Side-chain swaps in a minibinder against a LytR/AlgR response regulator

Our target was a transcription factor from Ruminococcus, a response regulator of the LytR/AlgR family. The site lay near its C-terminal end, where a strand, a helix and their adjoining loops offered both backbone hydrogen bonds and nonpolar surface.

The target had this sequence: MIKVALVDDNPQVCTQLEKALAASAVKRGVNVDTAVYYSGESFCSSLDRGRNFDLLFMDIELEELNGIDAVDLVRNKYGNERMRIVFISAKAEYAGRLFEHDVMNFLVKPFTDEAVDEVLAKYVRVYHRDRSRFSFKFKQSVHQVDSEDIMYFESEKRVVHLVTERDSYKFYDTLENVMNRLDDDRFCKVHQSYVVNLLYVKSYQADHLTLKNGKTIPVSRANREALAEKQLSFYFGGEKVEINEE

The starting design, a minibinder of 69 residues, had this one: QEFTFPPEKYPASQVSRAVQKAMRKFLLGILNGDEDYVESVVEENSSSDSPHSRQFRRVLKELGYKGSR

Backbone model:
Amino acid sequence: MIKVALVDDNPQVCTQLEKALAASAVKRGVNVDTAVYYSGESFCSSLDRGRNFDLLFMDIELEELNGIDAVDLVRNKYGNERMRIVFISAKAEYAGRLFEHDVMNFLVKPFTDEAVDEVLAKYVRVYHRDRSRFSFKFKQSVHQVDSEDIMYFESEKRVVHLVTERDSYKFYDTLENVMNRLDDDRFCKVHQSYVVNLLYVKSYQADHLTLKNGKTIPVSRANREALAEKQLSFYFGGEKVEINEE
Amino acid sequence: QEFTFPPEKYPASQVSRAVQKAMRKFLLGILNGDEDYVESVVEENSSSDSPHSRQFRRVLKELGYKGSR
Repeated sequence: MIKVALVDDNPQVCTQLEKALAASAVKRGVNVDTAVYYSGESFCSSLDRGRNFDLLFMDIELEELNGIDAVDLVRNKYGNERMRIVFISAKAEYAGRLFEHDVMNFLVKPFTDEAVDEVLAKYVRVYHRDRSRFSFKFKQSVHQVDSEDIMYFESEKRVVHLVTERDSYKFYDTLENVMNRLDDDRFCKVHQSYVVNLLYVKSYQADHLTLKNGKTIPVSRANREALAEKQLSFYFGGEKVEINEE
Repeated sequence: QEFTFPPEKYPASQVSRAVQKAMRKFLLGILNGDEDYVESVVEENSSSDSPHSRQFRRVLKELGYKGSR
């Protein structure tokens, strides 16, 4: 279930977007639950009452609370870094400014069903996966961690360290076995001692990458081509395999 | 040379297979530290007004590569 908020003061825009999302969801085999808000204030009130959303469509040009200010509230006041945000605007020139505001995408009004479908397809491809869990045994207990929370694995001899944003764990295994047991294609072996979740990569440099937490991880020569392929496939990859396309 | 990758900001639409291949070469060149190769890939794929070059330049700009046109 993808929980979606639609925020635009024009009811006809909200109706169009809701219908386009419903059609796209059927086509994509996903479930979407939409909530419509005609003002930034009513949307923020729903957040105050504990409502949460996975995906937000927000009109930039709301009169009382503009969409940019509402996004800043989501990130700063409500501390929600996981919500994906799509701006809607009548002005195509604002698309270049998405880069500055931690948003996933941009829709120009009037938008087509195809444009909305491309947005939902991107969300499904990149962010909405069945929650994959990684299980391991440590201190006589079985632990499960959501793979989305794992930044990287590091091996030290026969011990693997699993590192999340909050905690680290250790268990006996190999990185090869870890890769085979991960049911999440966002992980890549980058070095004999490191498997990295691509969600947490901030930047690439010669011979290494930097995670969002500032840690630098070496990238061995043998793994560079596979890493480049996987990173760009993750960034561009289609939602399905196209045969006879090339 | 450092290359900033903004992981939450992806293209709104698909780019051509040729652009994807060129971007793979670009990133591989960054990882290898091969500046001459990186510059040659950029020049080959961004020096015209073709749809290919426009897509390639847009992706480089989104990734924060300095020196793209």

At the outset, the binder's first strand paired with the backbone of target K202 and Y204. Its first helix lay against the target helix that runs from R224 to F236, and its third helix reached target Y235 and F236. Every structure and every change in binding described here came from computation on predicted interfaces, and none was measured. Each candidate was made from the best design so far, which we will call the reference, and was compared with it.

1. We began with F26→V in the binder's first helix, where the phenylalanine had no consistent contact with the target. Predicted affinity increased, and this candidate became the reference. The valine made no lasting contact either, and binder M23, I30 and L31 lost touch with target L232, Y204 and L227, respectively. The contacts did not explain the gain, although a smaller side chain may have changed how the helix settled within the binder.

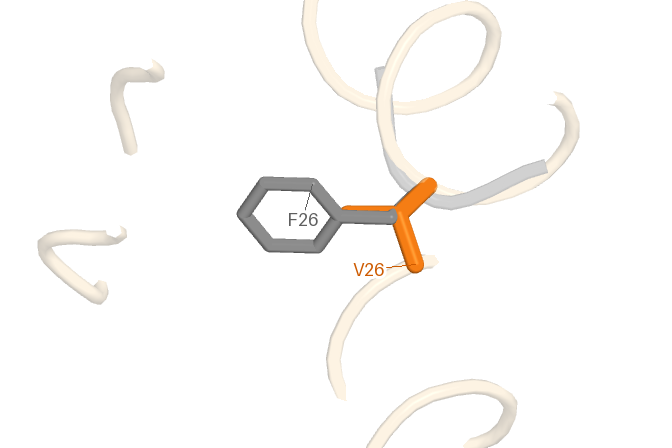
The F26→V swap is shown with the old side chain in gray and the new one in orange, while target residues, blue in the close-ups, are too distant here to be drawn. Each close-up shows one of several predicted models, with close polar atoms joined by dashes; only those that persist from model to model count as bonds in the text.

2. The swap Y10→L fell in a binder loop, where the tyrosine only grazed target Y235. The candidate scored about level with the reference, so Y10 stayed. The leucine rested against target Y235 and F236, and its backbone formed a hydrogen bond with that of Y235. A fuller set of contacts, then, did not necessarily bring a better prediction.

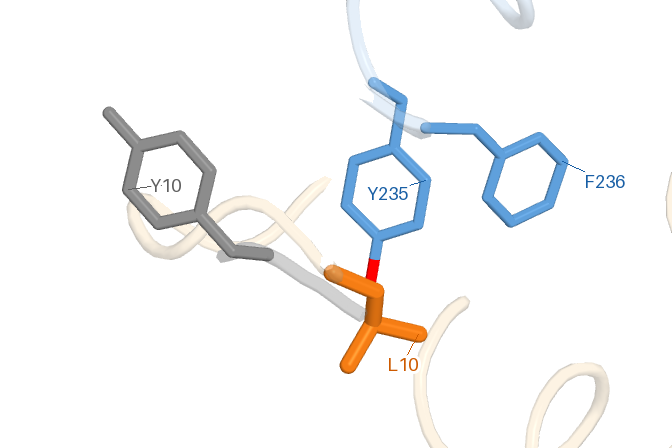
The Y10→L swap is shown beside target Y235 and F236.

3. In the binder's third helix, L63→F replaced a leucine that leaned on target Y235. This swap was predicted to destabilize the complex and was set aside. The phenylalanine reached target L232, Y235 and F236, but the binder shifted, losing the salt bridge from its R24 to target E229 and the hydrogen bond from its E62 to target Y235. Making room for the ring probably cost more than the added packing returned.

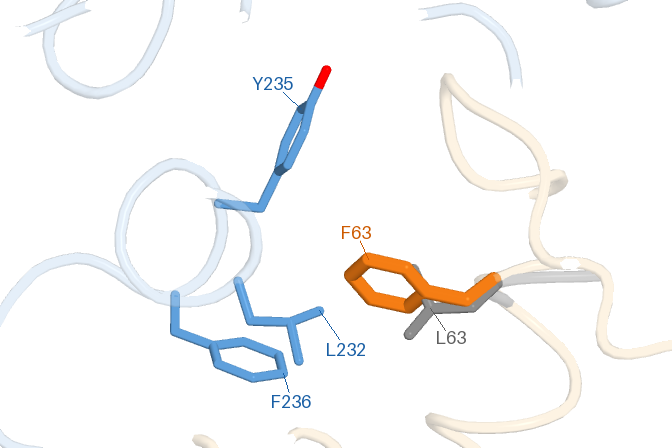
The L63→F swap appears with target L232, Y235 and F236, the old binder overlaid on the new pose.

4. This candidate combined T4→S in the binder's strand with R24→A in its first helix. The threonine had brushed target K202 and S203, while the arginine had lain against target A228 and E229, forming a salt bridge with the latter. Predicted affinity was essentially unchanged, and neither swap was kept. The serine made the same light contacts, whereas the alanine met target L232 and I243, and the binder loop around A12 rearranged its contacts with target F236. New nonpolar contact may have offset the lost salt bridge, but the effects of the two swaps could not be separated.

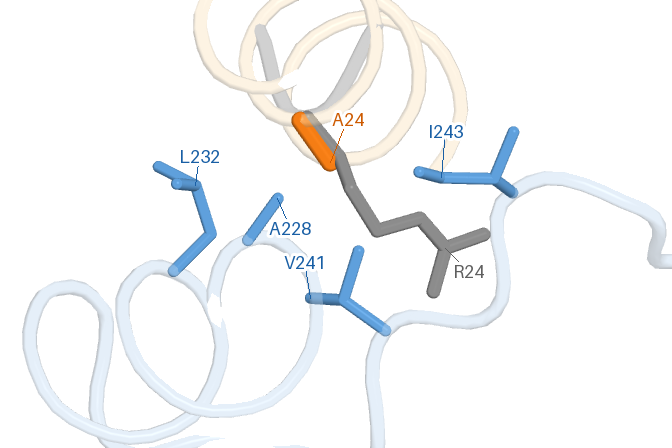
The R24→A swap appears with target A228, L232, V241 and I243, the old binder overlaid on the new pose.

5. Farther along the binder's first helix came L31→A. The leucine had sat among target Y204, V219 and R224, its backbone hydrogen-bonded to that of target D207. The candidate scored far below the reference and was dropped. It could not be placed on the target with confidence, so no new contacts could be assigned. The likely explanation was that leucine anchored the binder between the target's strand and helix, in a space that alanine's methyl group could not fill.

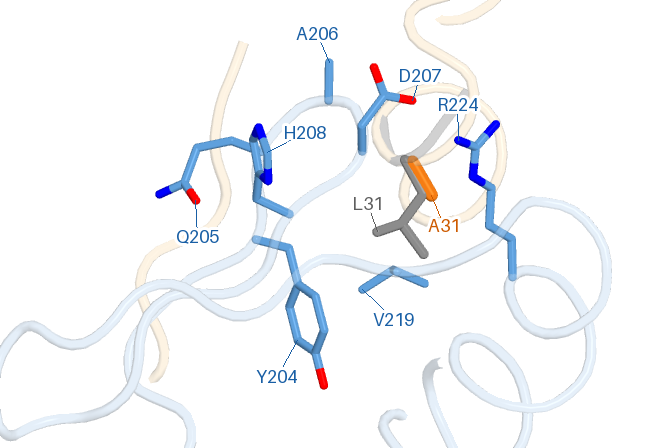
The L31→A variant is laid onto the earlier design's pose, with target Y204, D207, V219 and R224 among the residues drawn.

6. With R24→L we returned to the binder arginine that touched target A228 and paired its charge with target E229. This candidate was predicted to bind more tightly and became the reference. The leucine kept contact with both residues and also met target L232, V241, E242 and I243. Elsewhere, binder K9, Y10 and A12 gained contacts around target F234 and F236, while binder P11 and E62 lost contacts in that region. This largely nonpolar patch apparently rewarded a hydrophobic side chain more than a salt bridge, and the earlier alanine may have been too small to take full advantage.

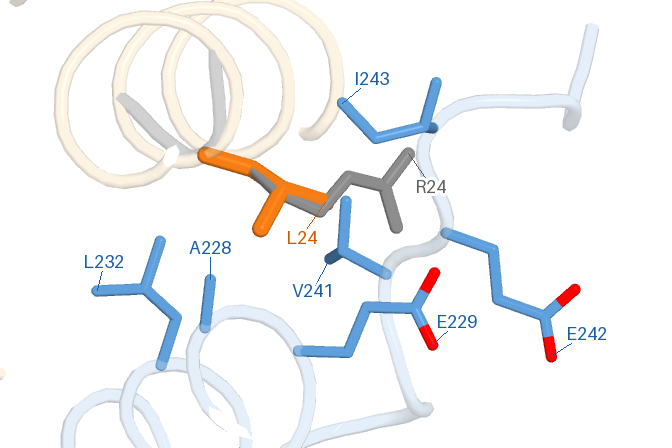
The R24→L swap appears with target A228, E229, L232, V241, E242 and I243, the old binder overlaid on the new pose.

7. In the binder's strand, F3→Y added a hydroxyl to a residue whose backbone was hydrogen-bonded to that of target Y204. Predicted affinity decreased sharply, and the reference stood. The tyrosine preserved the backbone bond, although binder R17 lost its hydrogen bond to the backbone of target E239. The hydroxyl may have been poorly accommodated, but the contacts did not account for so large a drop.

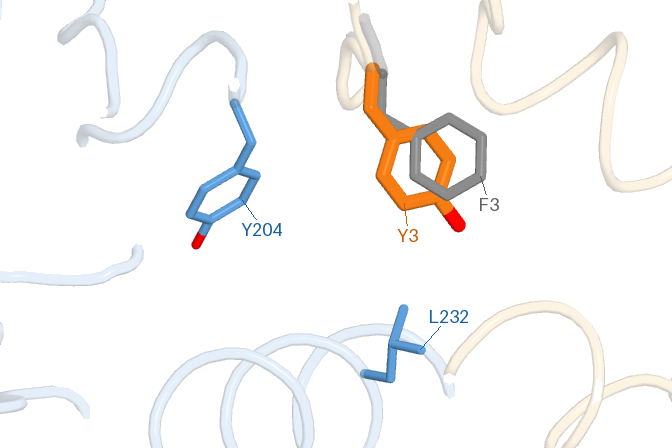
The F3→Y swap appears with target Y204 and L232, the old binder overlaid on the new pose.

8. Two residues along the strand was F5→Y. This phenylalanine had nestled against target Y204, Q231, L232 and Y235, while its backbone paired with target K202. The candidate was predicted to bind more weakly and was not carried forward. The tyrosine held the backbone bond and still touched Q231 and Y235, but it lost Y204 and L232, and the bond from binder R17 to target E239 again disappeared. A polar tip probably kept the ring from seating in this mostly hydrophobic recess.

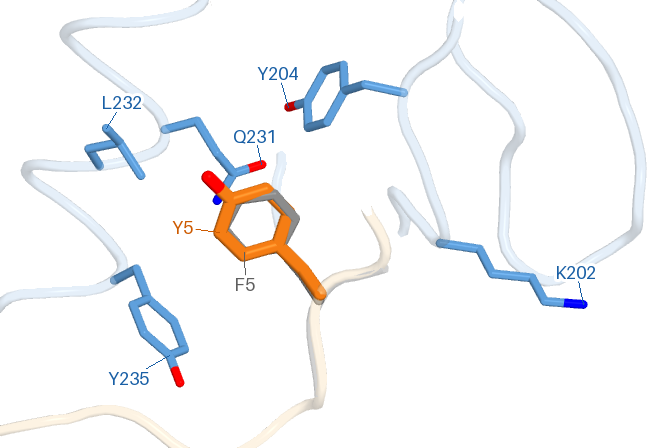
The F5→Y swap appears with target K202, Y204, Q231, L232 and Y235, the old binder overlaid on the new pose.

9. Between those positions, T4→V exchanged a hydroxyl for a methyl group on a binder residue in light contact with target K202 and S203. It scored below the reference, so the threonine remained. The valine settled against S203, which also gained a hydrogen bond from binder E2, but binder P6, K9 and Y10 lost interactions with target F234 or Y235. A closer fit along the strand may have come at the expense of the following loop.

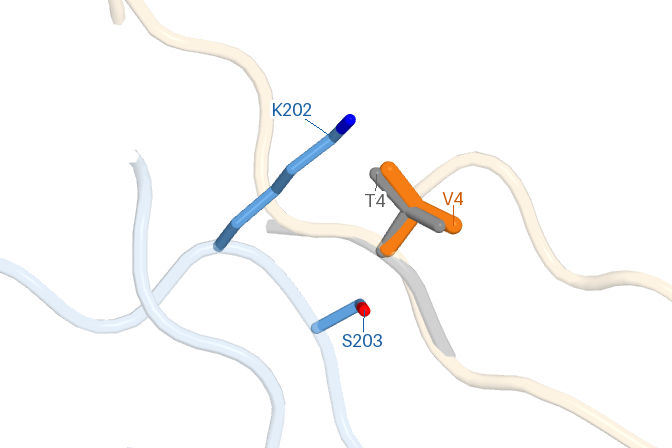
The T4→V swap is shown beside target K202 and S203.

10. The next candidate paired F3→M in the binder's strand with P7→D in the loop beyond it. The phenylalanine had bonded through its backbone to target Y204, and the proline had touched target G50. Together the swaps were predicted to stabilize the complex, and both entered the reference. The methionine kept the backbone bond, and the aspartate formed a salt bridge with target K212. Binder E2 and T4 gained contacts with target S203 and K202, respectively, while binder A12 stopped resting on target F236. The new charge pair was a plausible contributor, but neither swap was tested alone.

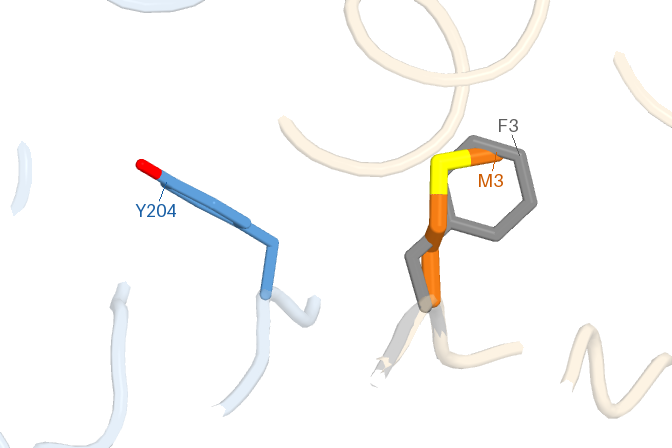
The F3→M swap is shown beside target Y204.

11. The swaps Q1→F and F5→R also came together. The binder's terminal glutamine had skimmed target Y204 and Q205, while its F5 had paired with the backbone of target K202 and sat among target Y204, Q231, L232 and Y235. Binding was predicted to be far weaker, and both swaps were discarded. The new F1 remained as peripheral as the glutamine, but R5 lost the packing and the backbone bond, and its positive charge lay near that of target K212. Lost burial and repulsion at position 5 seemed the likelier cause, in keeping with the tyrosine result, though a role for position 1 could not be excluded.

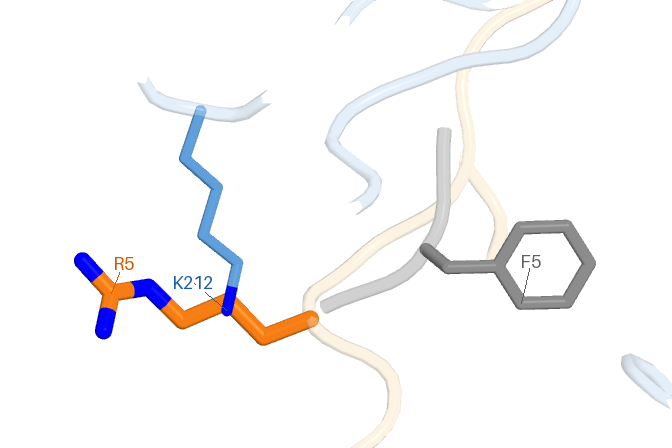
The F5→R swap appears with target K212, the old binder overlaid on the new pose.

12. The swap D7→E lengthened the binder loop residue that formed a salt bridge with target K212. Predicted affinity held about steady, and the aspartate stayed. The glutamate made the same bridge, while binder L28 lost contact with target I243. The flexible lysine could presumably meet an acid of either length.

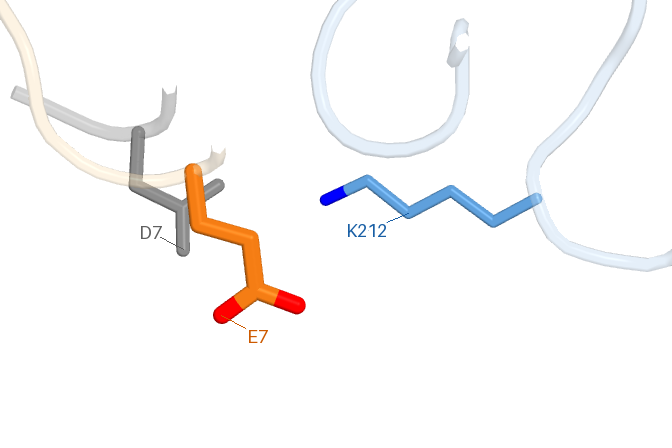
The D7→E swap is shown beside target K212.

13. In the binder's first helix, R17→L replaced an arginine that was by now hydrogen-bonded to the backbone of target K240. The candidate scored much the same as the reference and was not adopted. The leucine found no regular partner on the target, which suggested that the arginine's bond had contributed little, as is common when water can supply an alternative.

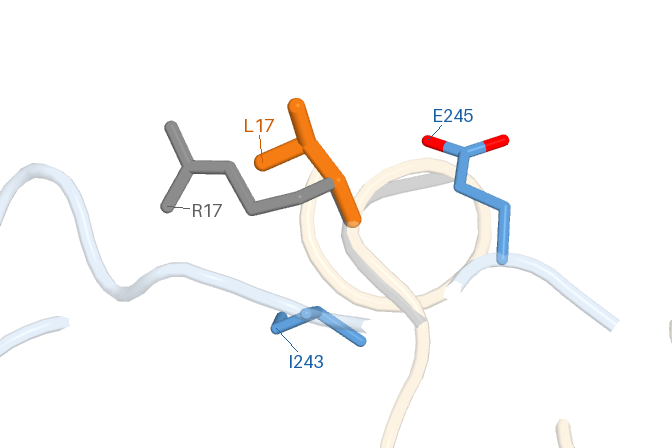
The R17→L swap appears with target I243 and E245, the old binder overlaid on the new pose.

14. Just past the binder's strand, P6→V changed a loop proline that rested on target Y235. Predicted affinity decreased, so the proline was retained. The valine had no persistent contact with the target, although binder A12 regained its contact with target F236. Proline's ring restricts the backbone, and it may have held the loop in a shape that fitted against Y235.

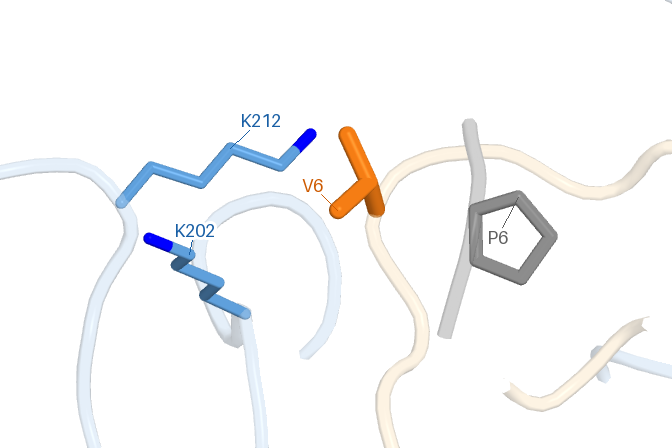
The P6→V swap appears with target K202 and K212, the old binder overlaid on the new pose.

15. The swap V15→D lay in the loop before the binder's first helix, where the valine pressed against target F236. It was predicted to destabilize the complex and was left out. The aspartate made only glancing contact with F236. Binder M23 picked up target L232 and F236, but binder K9 and Y10 lost interactions around target F234 and Y235. A carboxylate is costly to remove from water, so it probably made a poor partner for the aromatic ring and unsettled the loop.

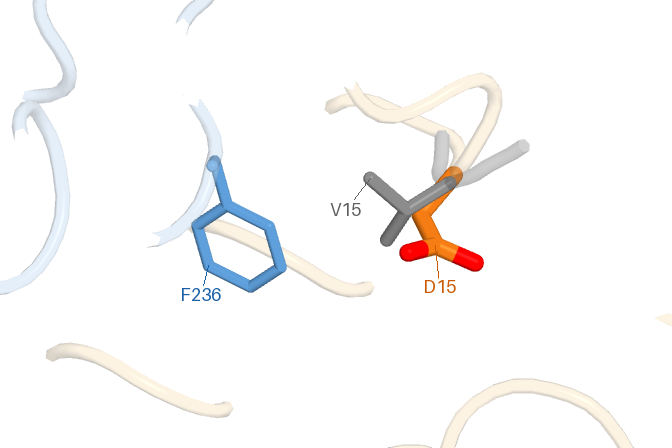
The V15→D swap appears with target F236, the old binder overlaid on the new pose.

The best design overall was candidate 10, which carried F3→M, P7→D, R24→L and F26→V. It scored far above the starting design, and its interface was predicted with confidence.

Its sequence was: QEMTFPDEKYPASQVSRAVQKAMLKVLLGILNGDEDYVESVVEENSSSDSPHSRQFRRVLKELGYKGSR

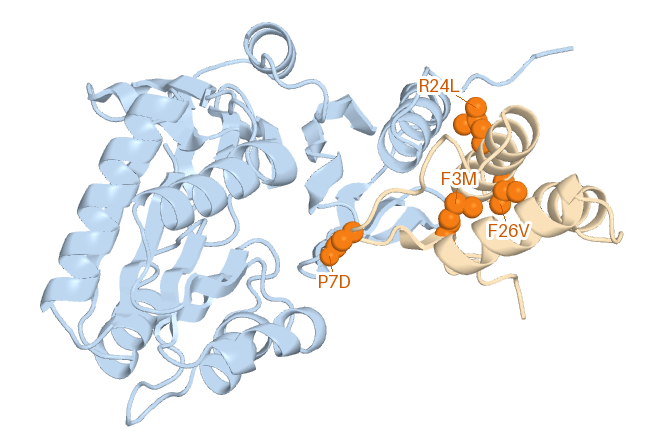
The whole final complex is shown with the target in pale blue, the binder in pale orange and the side chains that differ from the start as orange spheres.

So what did this target want from a binder? The predictions favored a short strand paired with the backbone of target K202 and Y204, supported by well-fitted hydrophobic side chains. On the binder, these were phenylalanine at position 5 between the target's strand and helix, leucine at 31 against target Y204, V219 and R224, and leucine at 24 reaching from the target helix to V241 and I243. Binder L27 also lay centrally, though it was never varied. Around target Y235 and F236, the predictions preferred the binder's P6, V15 and L63 to the alternatives tried. They favored methionine at binder position 3 together with an acid of either length at 7, facing target K212, as well as valine at 26 for reasons the contacts left unclear.

The changes to avoid in the binder, by the same predictions, were tyrosine at 3 or 5, valine at 4 or 6, alanine at 31, a bulky ring at 63, a negative charge at 15 and probably a positive charge at 5.